# Side-chain changes in a minibinder against a RidA family protein

The starting design is a helical minibinder of 79 residues, modelled against a RidA family protein from Alphaproteobacteria.

Target: MVDFSTIPLTPARRSDNLVHISGQLGFVGPGRLIEGGIAAQTRQTLENIRTILRKAGGDLGDVVKTTVWLTDKSNFSPFNEAYAAVFDGCELPARSTVVTGLLIDGALVEIEALAHLPLAAPPSLPAGSDDPAA

Starting binder: SYLQEKLESLADQMVENHVANPIANLRYIQIVKLREKASDKTLEEAISILEKYLPYADDEDVSKEALREALQVMIKAAQ

Computed backbone of the complex, before any changes:
């Protein structure tokens, strides 16, 4: 039996200036995927990624790579339209898109993201000084 | 049953403000699935855990931990 009480993952993990975001689904409530099919699930999945990024001080414009898993090839075109609309006004991330099975019943799309989100610069010393403690 | 519905309602309240957290969602889904065959004793124990943490459910880390504890009780009982 799969045991999600000890599932070995985190929703997001920072490594230097990169934030790695675990795959997201189109959840709008506990265990409940948004209604409306692939276009709605795509928008909501990206909104859930945005929620994680905003907790880290960023937004979708900071995403540099996505990986997209679709359950059906016929969903590519409407997925692509919804995805493009959400990223409108952003520099587009690099992307891989493949068809595969997903773990959650009813899920049509899963998206993971990598964001470049520099930390605030550490406090710098005044010009012309050295601080070995900093 | 009443206990099954109560458990789902409490788990729902633990997750409703954390839907972007995949861990919370997975734990919720498994709690709902396992409740279908859980004994009343197991259901009451899981309910007691979630009730204890409910006042703090806005804290994402508390919500995840409450769901972990409740789920662990249910998994152990199902083995």
């Amino acid at each position: 039996m799969v045991d999600f009480s000890t599932i070995p993952l985190t929703p997001a993990r920072r490594s230097d200036n990169l934030v790695h975001i675990s795959g997201q689904l189109g959840f709008v409530g506990p265990g409940r995927l948004i209604e409306g099919g692939i276009a709605a699930q795509t928008r909501q999945t990206l909104e859930n990624i945005r929620t994680i990024l905003r907790k880290a001080g960023g937004d979708l414009g900071d995403v540099v790579k996505t990986t997209v898993w679709l359950t059906d090839k016929s969903n590519f075109s409407p997925f692509n339209e919804a995805y493009a609309a959400v990223f409108d006004g952003c520099e587009l991330p690099a992307r891989s898109t493949v068809v595969t099975g997903l773990l959650i019943d009813g899920a049509l799309v899963e998206i993971e993201a990598l964001a470049h989100l520099p930390l605030a610069a550490p406090p710098s010393l005044p010009a012309g000084s050295d601080d070995p403690a900093a | 049953s009443y206990l099954q519905e109560k458990l789902e309602s409490l788990a729902d309240q633990m997750v409703e403000n954390h839907v972007a957290n995949p861990i919370a969602n997975l734990r919720y889904i498994q709690i709902v699935k396992l409740r279908e065959k859980a004994s009343d004793k197991t259901l009451e124990e899981a309910i007691s855990i979630l009730e204890k943490y409910l006042p703090y459910a806005d804290d994402e880390d508390v919500s995840k931990e409450a769901l972990r504890e409740a789920l662990q009780v249910m998994i152990k009982a199902a083995q």

The binder's second helix lies between the target's N-terminal segment and a loop running through Phe27, Pro30 and Gly31. Its first helix also touches that loop, and the connection between these helices meets a target helix at Asn48, Thr51 and Ile52. The binder's fourth helix reaches the N-terminal segment and target Lys55.

Every structure here, like every gain, loss or lack of change in binding, is computed rather than measured. Each variant is built on and compared with the template, the best design so far, and its changes carry forward only if it becomes the new template.

## Valine 15 to leucine and leucine 26 to valine

This pair is predicted to weaken binding greatly. In the template, binder Val15 rests on target Pro30 and binder Leu26 on target Phe4. The variant has no reliable placement on the target. Both changes preserve hydrophobicity, so shape may be the problem, though either could be responsible.

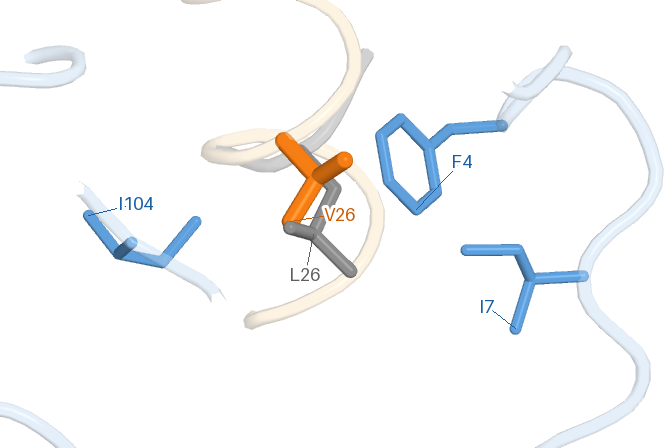
Leucine 26 to valine near target Phe4, Ile7 and Ile104, with the old side chain gray, the new one orange and target residues blue. Only one of the repeated predictions is pictured each time, with dashes for its possible hydrogen bonds; the text counts only contacts that most of the models share.

## Valine 15 to phenylalanine and alanine 20 to arginine

A large loss of binding is predicted for these changes. Binder Ala20 sits against target Asn48, Thr51 and Ile52, with its backbone hydrogen-bonded to target Gln24. Arginine may not fit there, or phenylalanine may crowd target Pro30; the model is too uncertain to tell.

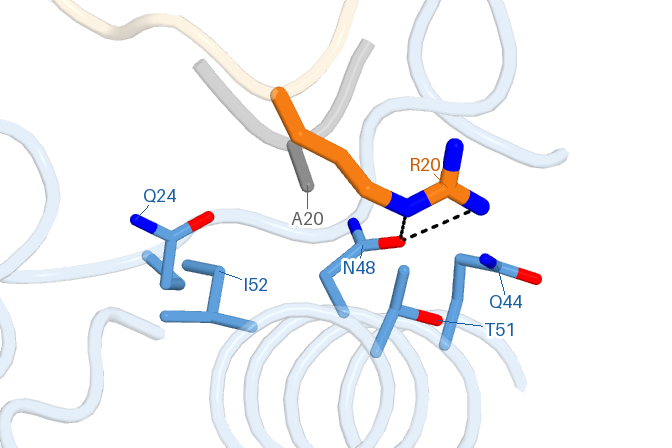
Alanine 20 to arginine, with target Gln24, Asn48, Thr51 and Ile52.

## Glutamate 60 to lysine

On its own, this change is predicted to weaken binding sharply. Binder Glu60 forms a salt bridge with target Lys55, and the variant finds no dependable binding position. Reversing the charge presumably turns an attraction into a repulsion.

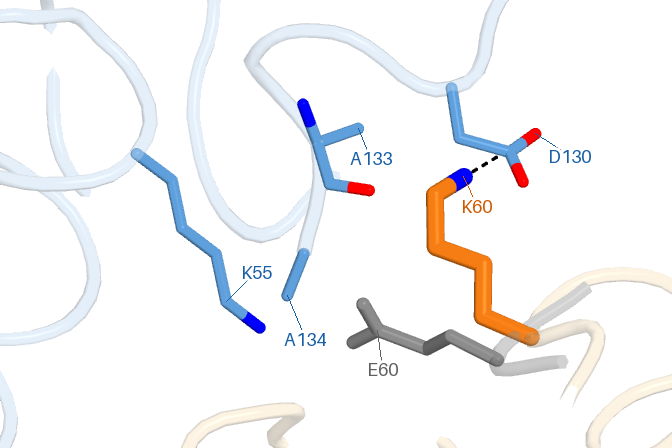
Glutamate 60 to lysine, shown with target Lys55 and Asp130.

## Arginine 68 to serine and glutamine 72 to leucine

Together these are predicted to make binding much weaker. Both original binder side chains lie against target Ser5, and Gln72 hydrogen-bonds to it. Serine is far shorter than arginine, and leucine's side chain cannot hydrogen-bond. Either might explain why the complex becomes poorly defined.

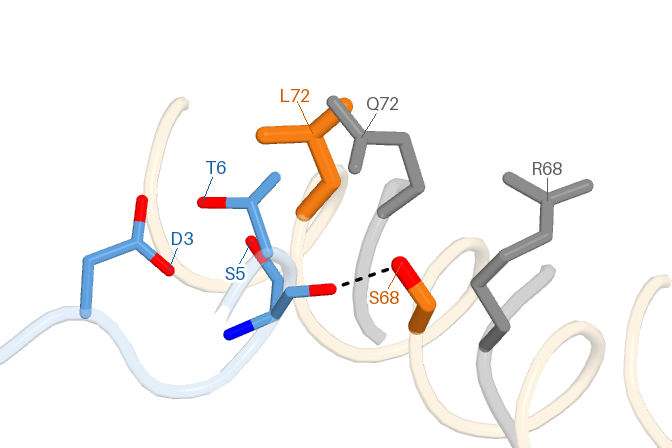
Arginine 68 to serine and glutamine 72 to leucine, near target Asp3, Ser5 and Thr6.

## Tyrosine 28 to glutamine and glutamine 30 to histidine

Predicted binding falls steeply with this combination. Binder Tyr28 covers target Pro30 and Gly31, while binder Gln30 hydrogen-bonds to the backbone of target Val2 and Phe4. The variant's orientation is unresolved, but giving up an aromatic face and a flexible amide could disturb both sides of the second helix.

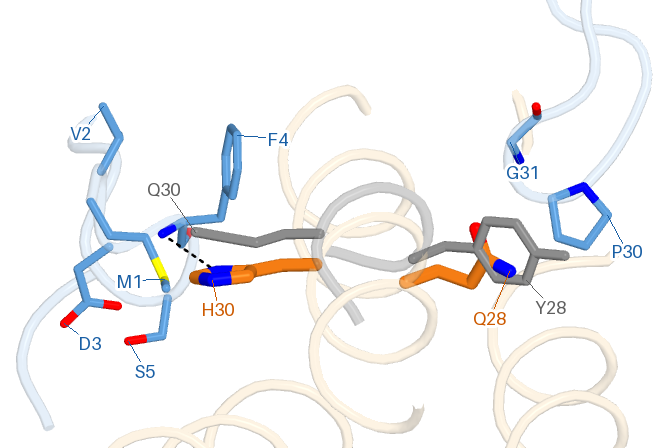
Tyrosine 28 to glutamine and glutamine 30 to histidine, with target Val2, Phe4, Pro30 and Gly31.

## Arginine 27 to tyrosine

Tyrosine here is predicted to weaken binding severely. Binder Arg27 lies along target Phe4 and Ser5 and hydrogen-bonds to their backbone. No convincing complex emerges for the variant, probably because a rigid ring cannot reproduce arginine's reach and hydrogen-bond donors.

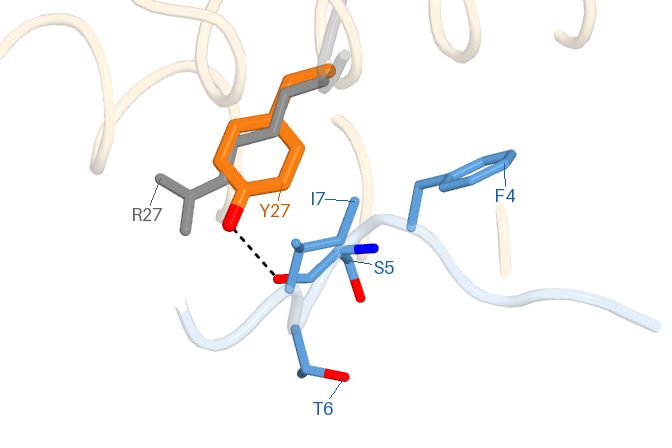
Arginine 27 to tyrosine beside target Phe4, Ser5, Thr6 and Ile7.

## Serine 48 to lysine

Predicted binding is essentially unchanged. This position lies in the binder's third helix, where neither side chain makes lasting contact with the target, so the added charge has no evident partner. The template keeps serine.

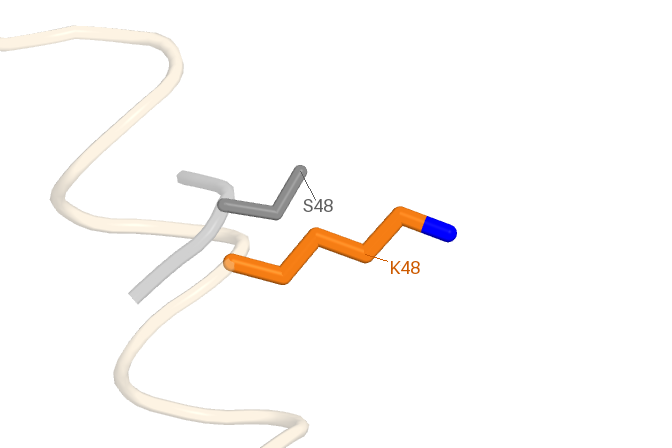
Serine 48 to lysine, with no target residue near enough to draw.

## Leucine 26 to asparagine and leucine 71 to arginine

These changes are predicted to weaken binding drastically. Both binder leucines contact target Phe4, and Leu71 also meets target Ser5. The variant cannot be placed reliably. Polar and charged groups are likely poor substitutes for the hydrocarbon around that ring, although their separate effects are unknown.

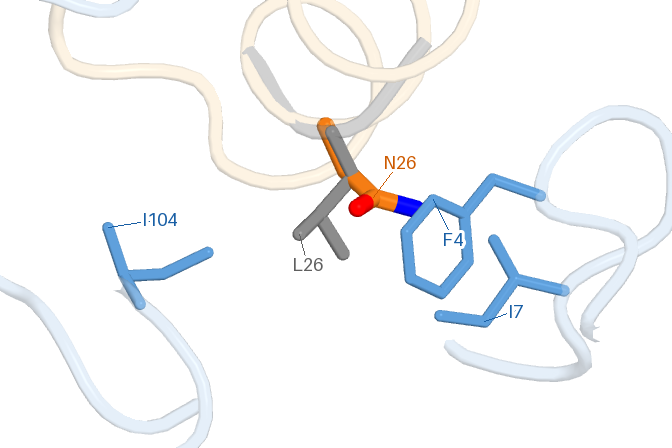
Leucine 26 to asparagine, superimposed on the template, with target Phe4, Ile7 and Ile104.

## Alanine 20 to threonine and glutamine 72 to arginine

Binding is predicted to weaken, and the variant's position is uncertain. Threonine adds a branch where binder Ala20 meets the target helix, and arginine replaces the amide bonded to target Ser5. Crowding at position 20 would fit the earlier arginine variant too, but neither isolates it.

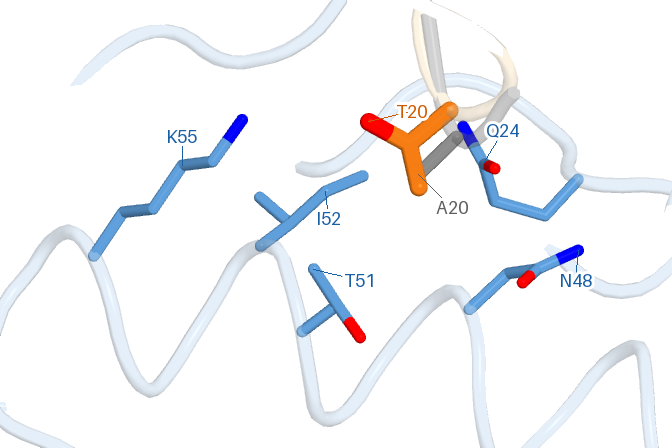
Alanine 20 to threonine among target Gln24, Asn48, Thr51 and Ile52.

## Proline 22 to glycine and glutamate 60 to alanine

The prediction for this pair is much weaker binding, with no settled arrangement of the complex. Glycine removes the binder ring that rests on target Pro11 and may loosen the second helix. Alanine cannot form the salt bridge with target Lys55, which could by itself account for the loss.

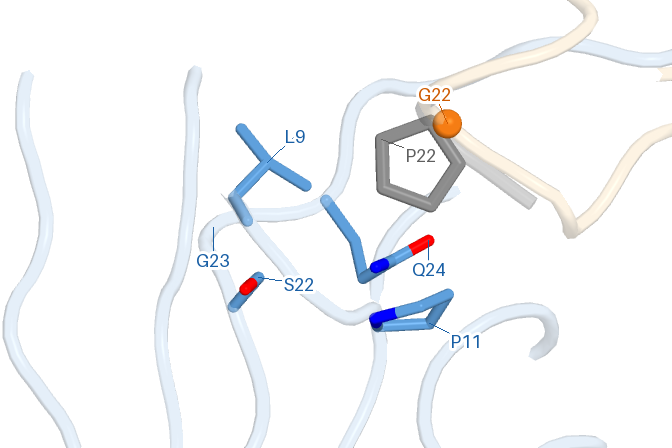
Proline 22 to glycine near target Leu9, Pro11 and Gly23.

## Glutamate 16 to glutamine and leucine 34 to histidine

This variant is predicted to bind more weakly. Binder Glu16 touches target Pro30, and binder Leu34 touches target Met1. Histidine may suit methionine less well than leucine does, but with no trustworthy model of the new contacts, the cause remains open.

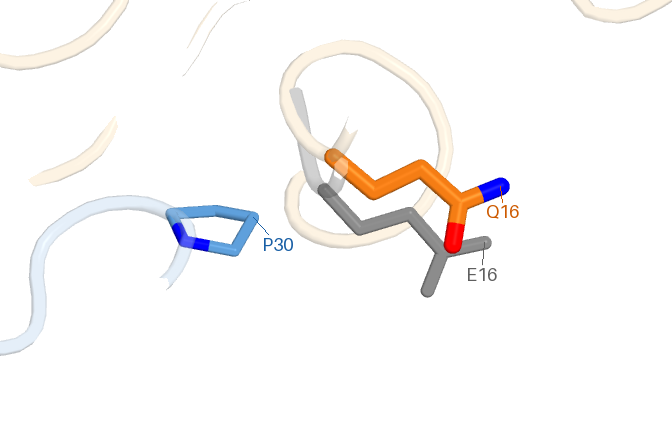
Glutamate 16 to glutamine next to target Pro30.

## Lysine 64 to glutamine

This change is predicted to strengthen binding greatly, and the variant becomes the template. Binder Lys64, in the fourth helix, has no persistent target contact, and glutamine only grazes target Pro11. So faint a contact does not explain the gain. Removing a positive charge from the helix that faces target Lys55 may help.

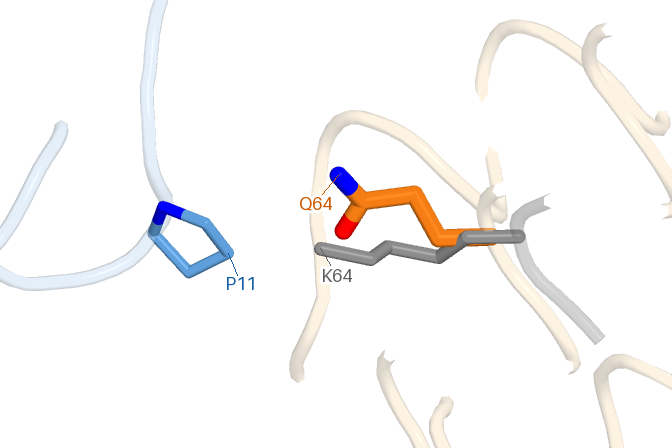
Lysine 64 to glutamine, shown with target Pro11.

## Glutamate 60 to aspartate

Aspartate is predicted to weaken binding. It keeps the charge but is shorter by a methylene, and the salt bridge to target Lys55 disappears. Binder Ile23 also loses contact with target Ile7. Alongside the lysine and alanine variants, this suggests that position 60 needs both negative charge and reach.

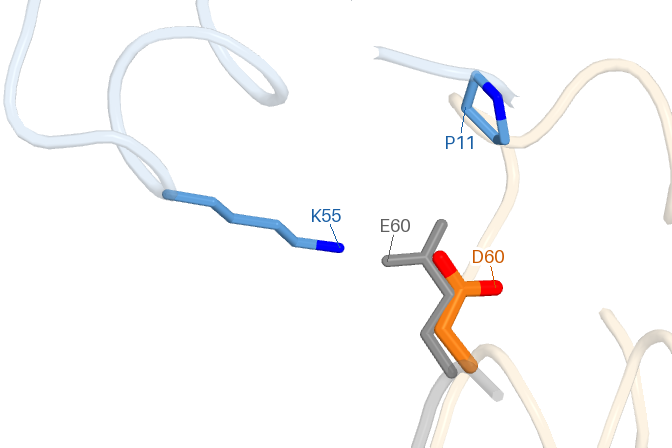
Glutamate 60 to aspartate, with target Pro11 and Lys55.

## Tyrosine 56 to asparagine

No appreciable change in binding is predicted. Neither residue engages the target consistently from this binder loop, so the ring appears to contribute little to the interface. Tyrosine stays in the template.

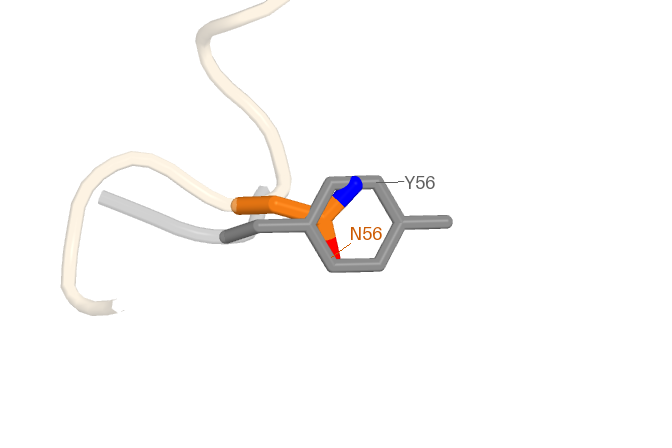
Tyrosine 56 to asparagine, with no target residue within drawing range.

## Valine 19 to phenylalanine and leucine 26 to methionine

The two changes are predicted to weaken binding. Binder Phe19 keeps valine's contacts with target Val28 and Gly29 and adds target Phe27. However, binder Leu26 spans target Phe4 and Ile104 in the current template, whereas methionine retains only Phe4. Binder Ile23 also leaves target Ile7. These losses may outweigh the added ring contact.

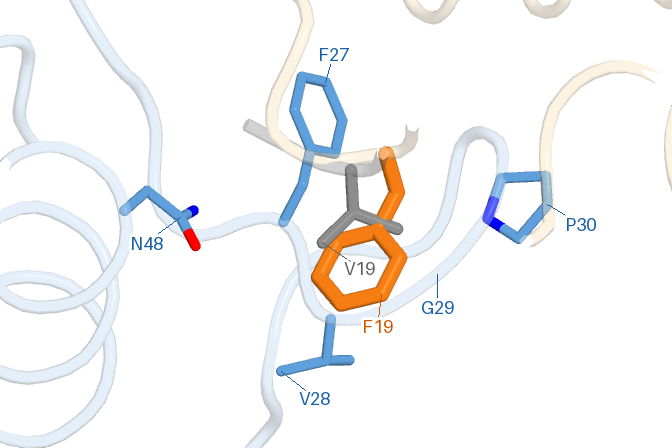
Valine 19 to phenylalanine against target Phe27, Val28 and Gly29.

## Arginine 68 to phenylalanine

Weaker binding is predicted with phenylalanine. The ring still touches target Ser5, as arginine does, but binder Val19 loses its contact with target Val28, hinting at a shift in how the binder sits. A long polar side chain may suit this site better, which would also fit the serine variant.

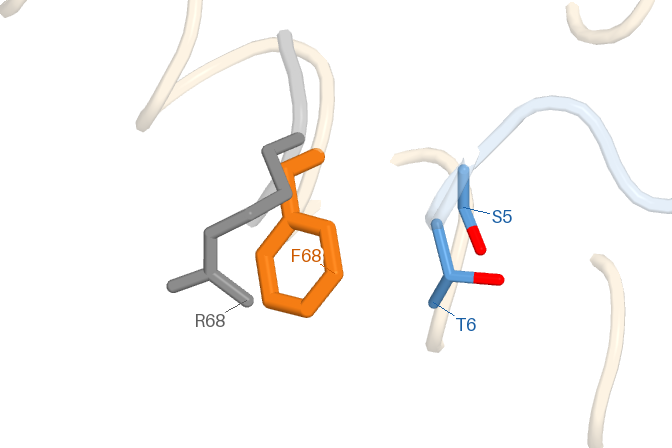
Arginine 68 to phenylalanine beside target Ser5 and Thr6.

## Tyrosine 2 to glutamate and asparagine 25 to glutamine

This combination is predicted to strengthen binding substantially, and both changes enter the template. Binder Gln25 retains asparagine's packing against target Phe27 and its hydrogen bond to the Gly31 backbone, and now also bonds to the backbone of target Gly29. The longer amide is a plausible source of the gain. Binder position 2 makes no sustained target contact before or after, but an indirect contribution cannot be excluded.

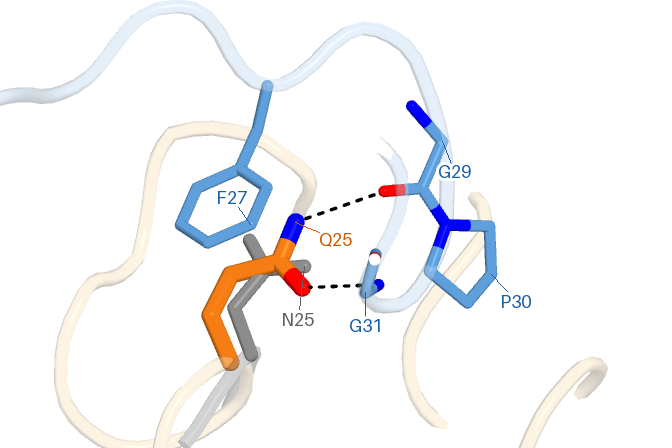
Asparagine 25 to glutamine, with target Phe27, Gly29, Pro30 and Gly31.

## Proline 22 to alanine and glutamine 72 to valine

Here the changes are predicted to weaken binding. Binder Pro22 sits firmly on target Pro11, while alanine merely brushes Pro11 and Gly23. Binder Gln72 is only in marginal contact with target Ser5 in this template, as is valine. The contacts point toward the missing proline ring, though valine's lower helix propensity could also matter.

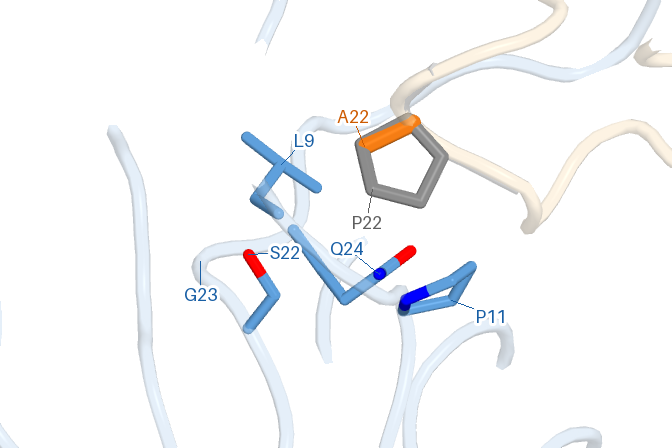
Proline 22 to alanine near target Pro11 and Gly23.

## Valine 19 to alanine and glutamine 25 to arginine

A major weakening of binding is predicted, and the complex is no longer well defined. Alanine offers less surface to target Val28 and Gly29, while arginine replaces the amide bonded to the backbone of target Gly29 and Gly31. Both changes affect the same target loop, and their effects cannot be separated.

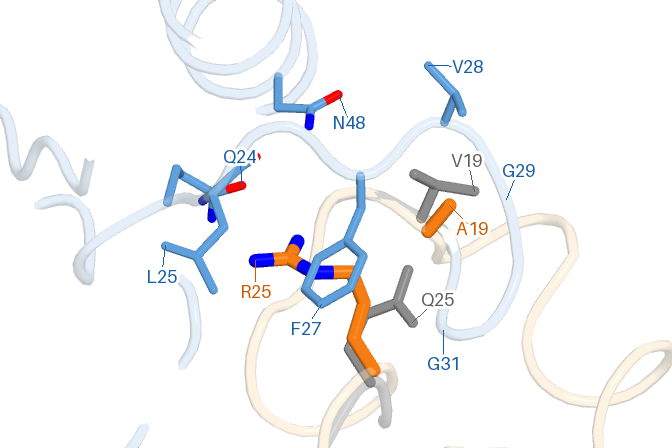
Valine 19 to alanine and glutamine 25 to arginine, superimposed on the template, with target Phe27, Val28, Gly29 and Gly31.

## The resulting design

The best design carries tyrosine 2 to glutamate, asparagine 25 to glutamine and lysine 64 to glutamine. It is predicted to bind far more strongly than the starting design, with a confidently modelled interface.

Final binder: SELQEKLESLADQMVENHVANPIAQLRYIQIVKLREKASDKTLEEAISILEKYLPYADDEDVSQEALREALQVMIKAAQ

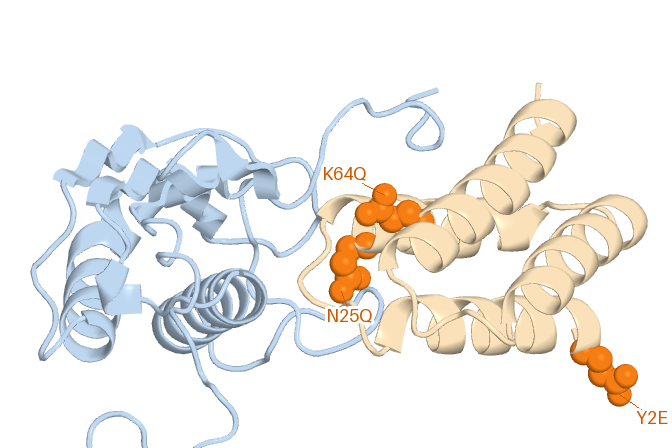
The final complex, with the target pale blue, the binder pale orange and the side chains changed from the start as orange spheres.

## What this target wants

Along the target's N-terminal segment, the predictions favor hydrophobic packing combined with hydrogen bonds to the backbone. Binder Leu26 and Leu71 lie against target Phe4, binder Arg27 and Gln30 supply the hydrogen bonds, and binder Arg68 meets target Ser5. Nearby, binder Pro22 and Ile23 cover target Pro11.

At the target loop from Phe27 to Gly31, they favor glutamine at binder position 25, surrounded by packing from binder Val15, Val19, Tyr28 and Ile29. Toward the target helix, they favor a small Ala20 and a Glu60 long enough to reach target Lys55. Glutamine is preferred over lysine at position 64, for reasons the contacts leave unclear.

The clearest things to avoid, each predicted to weaken binding on its own, are reversing or shortening Glu60 and putting tyrosine in place of Arg27 or phenylalanine in place of Arg68. Enlarging Ala20, trimming Pro22 and replacing the leucines around target Phe4 also look unfavorable, though that evidence comes only from paired changes.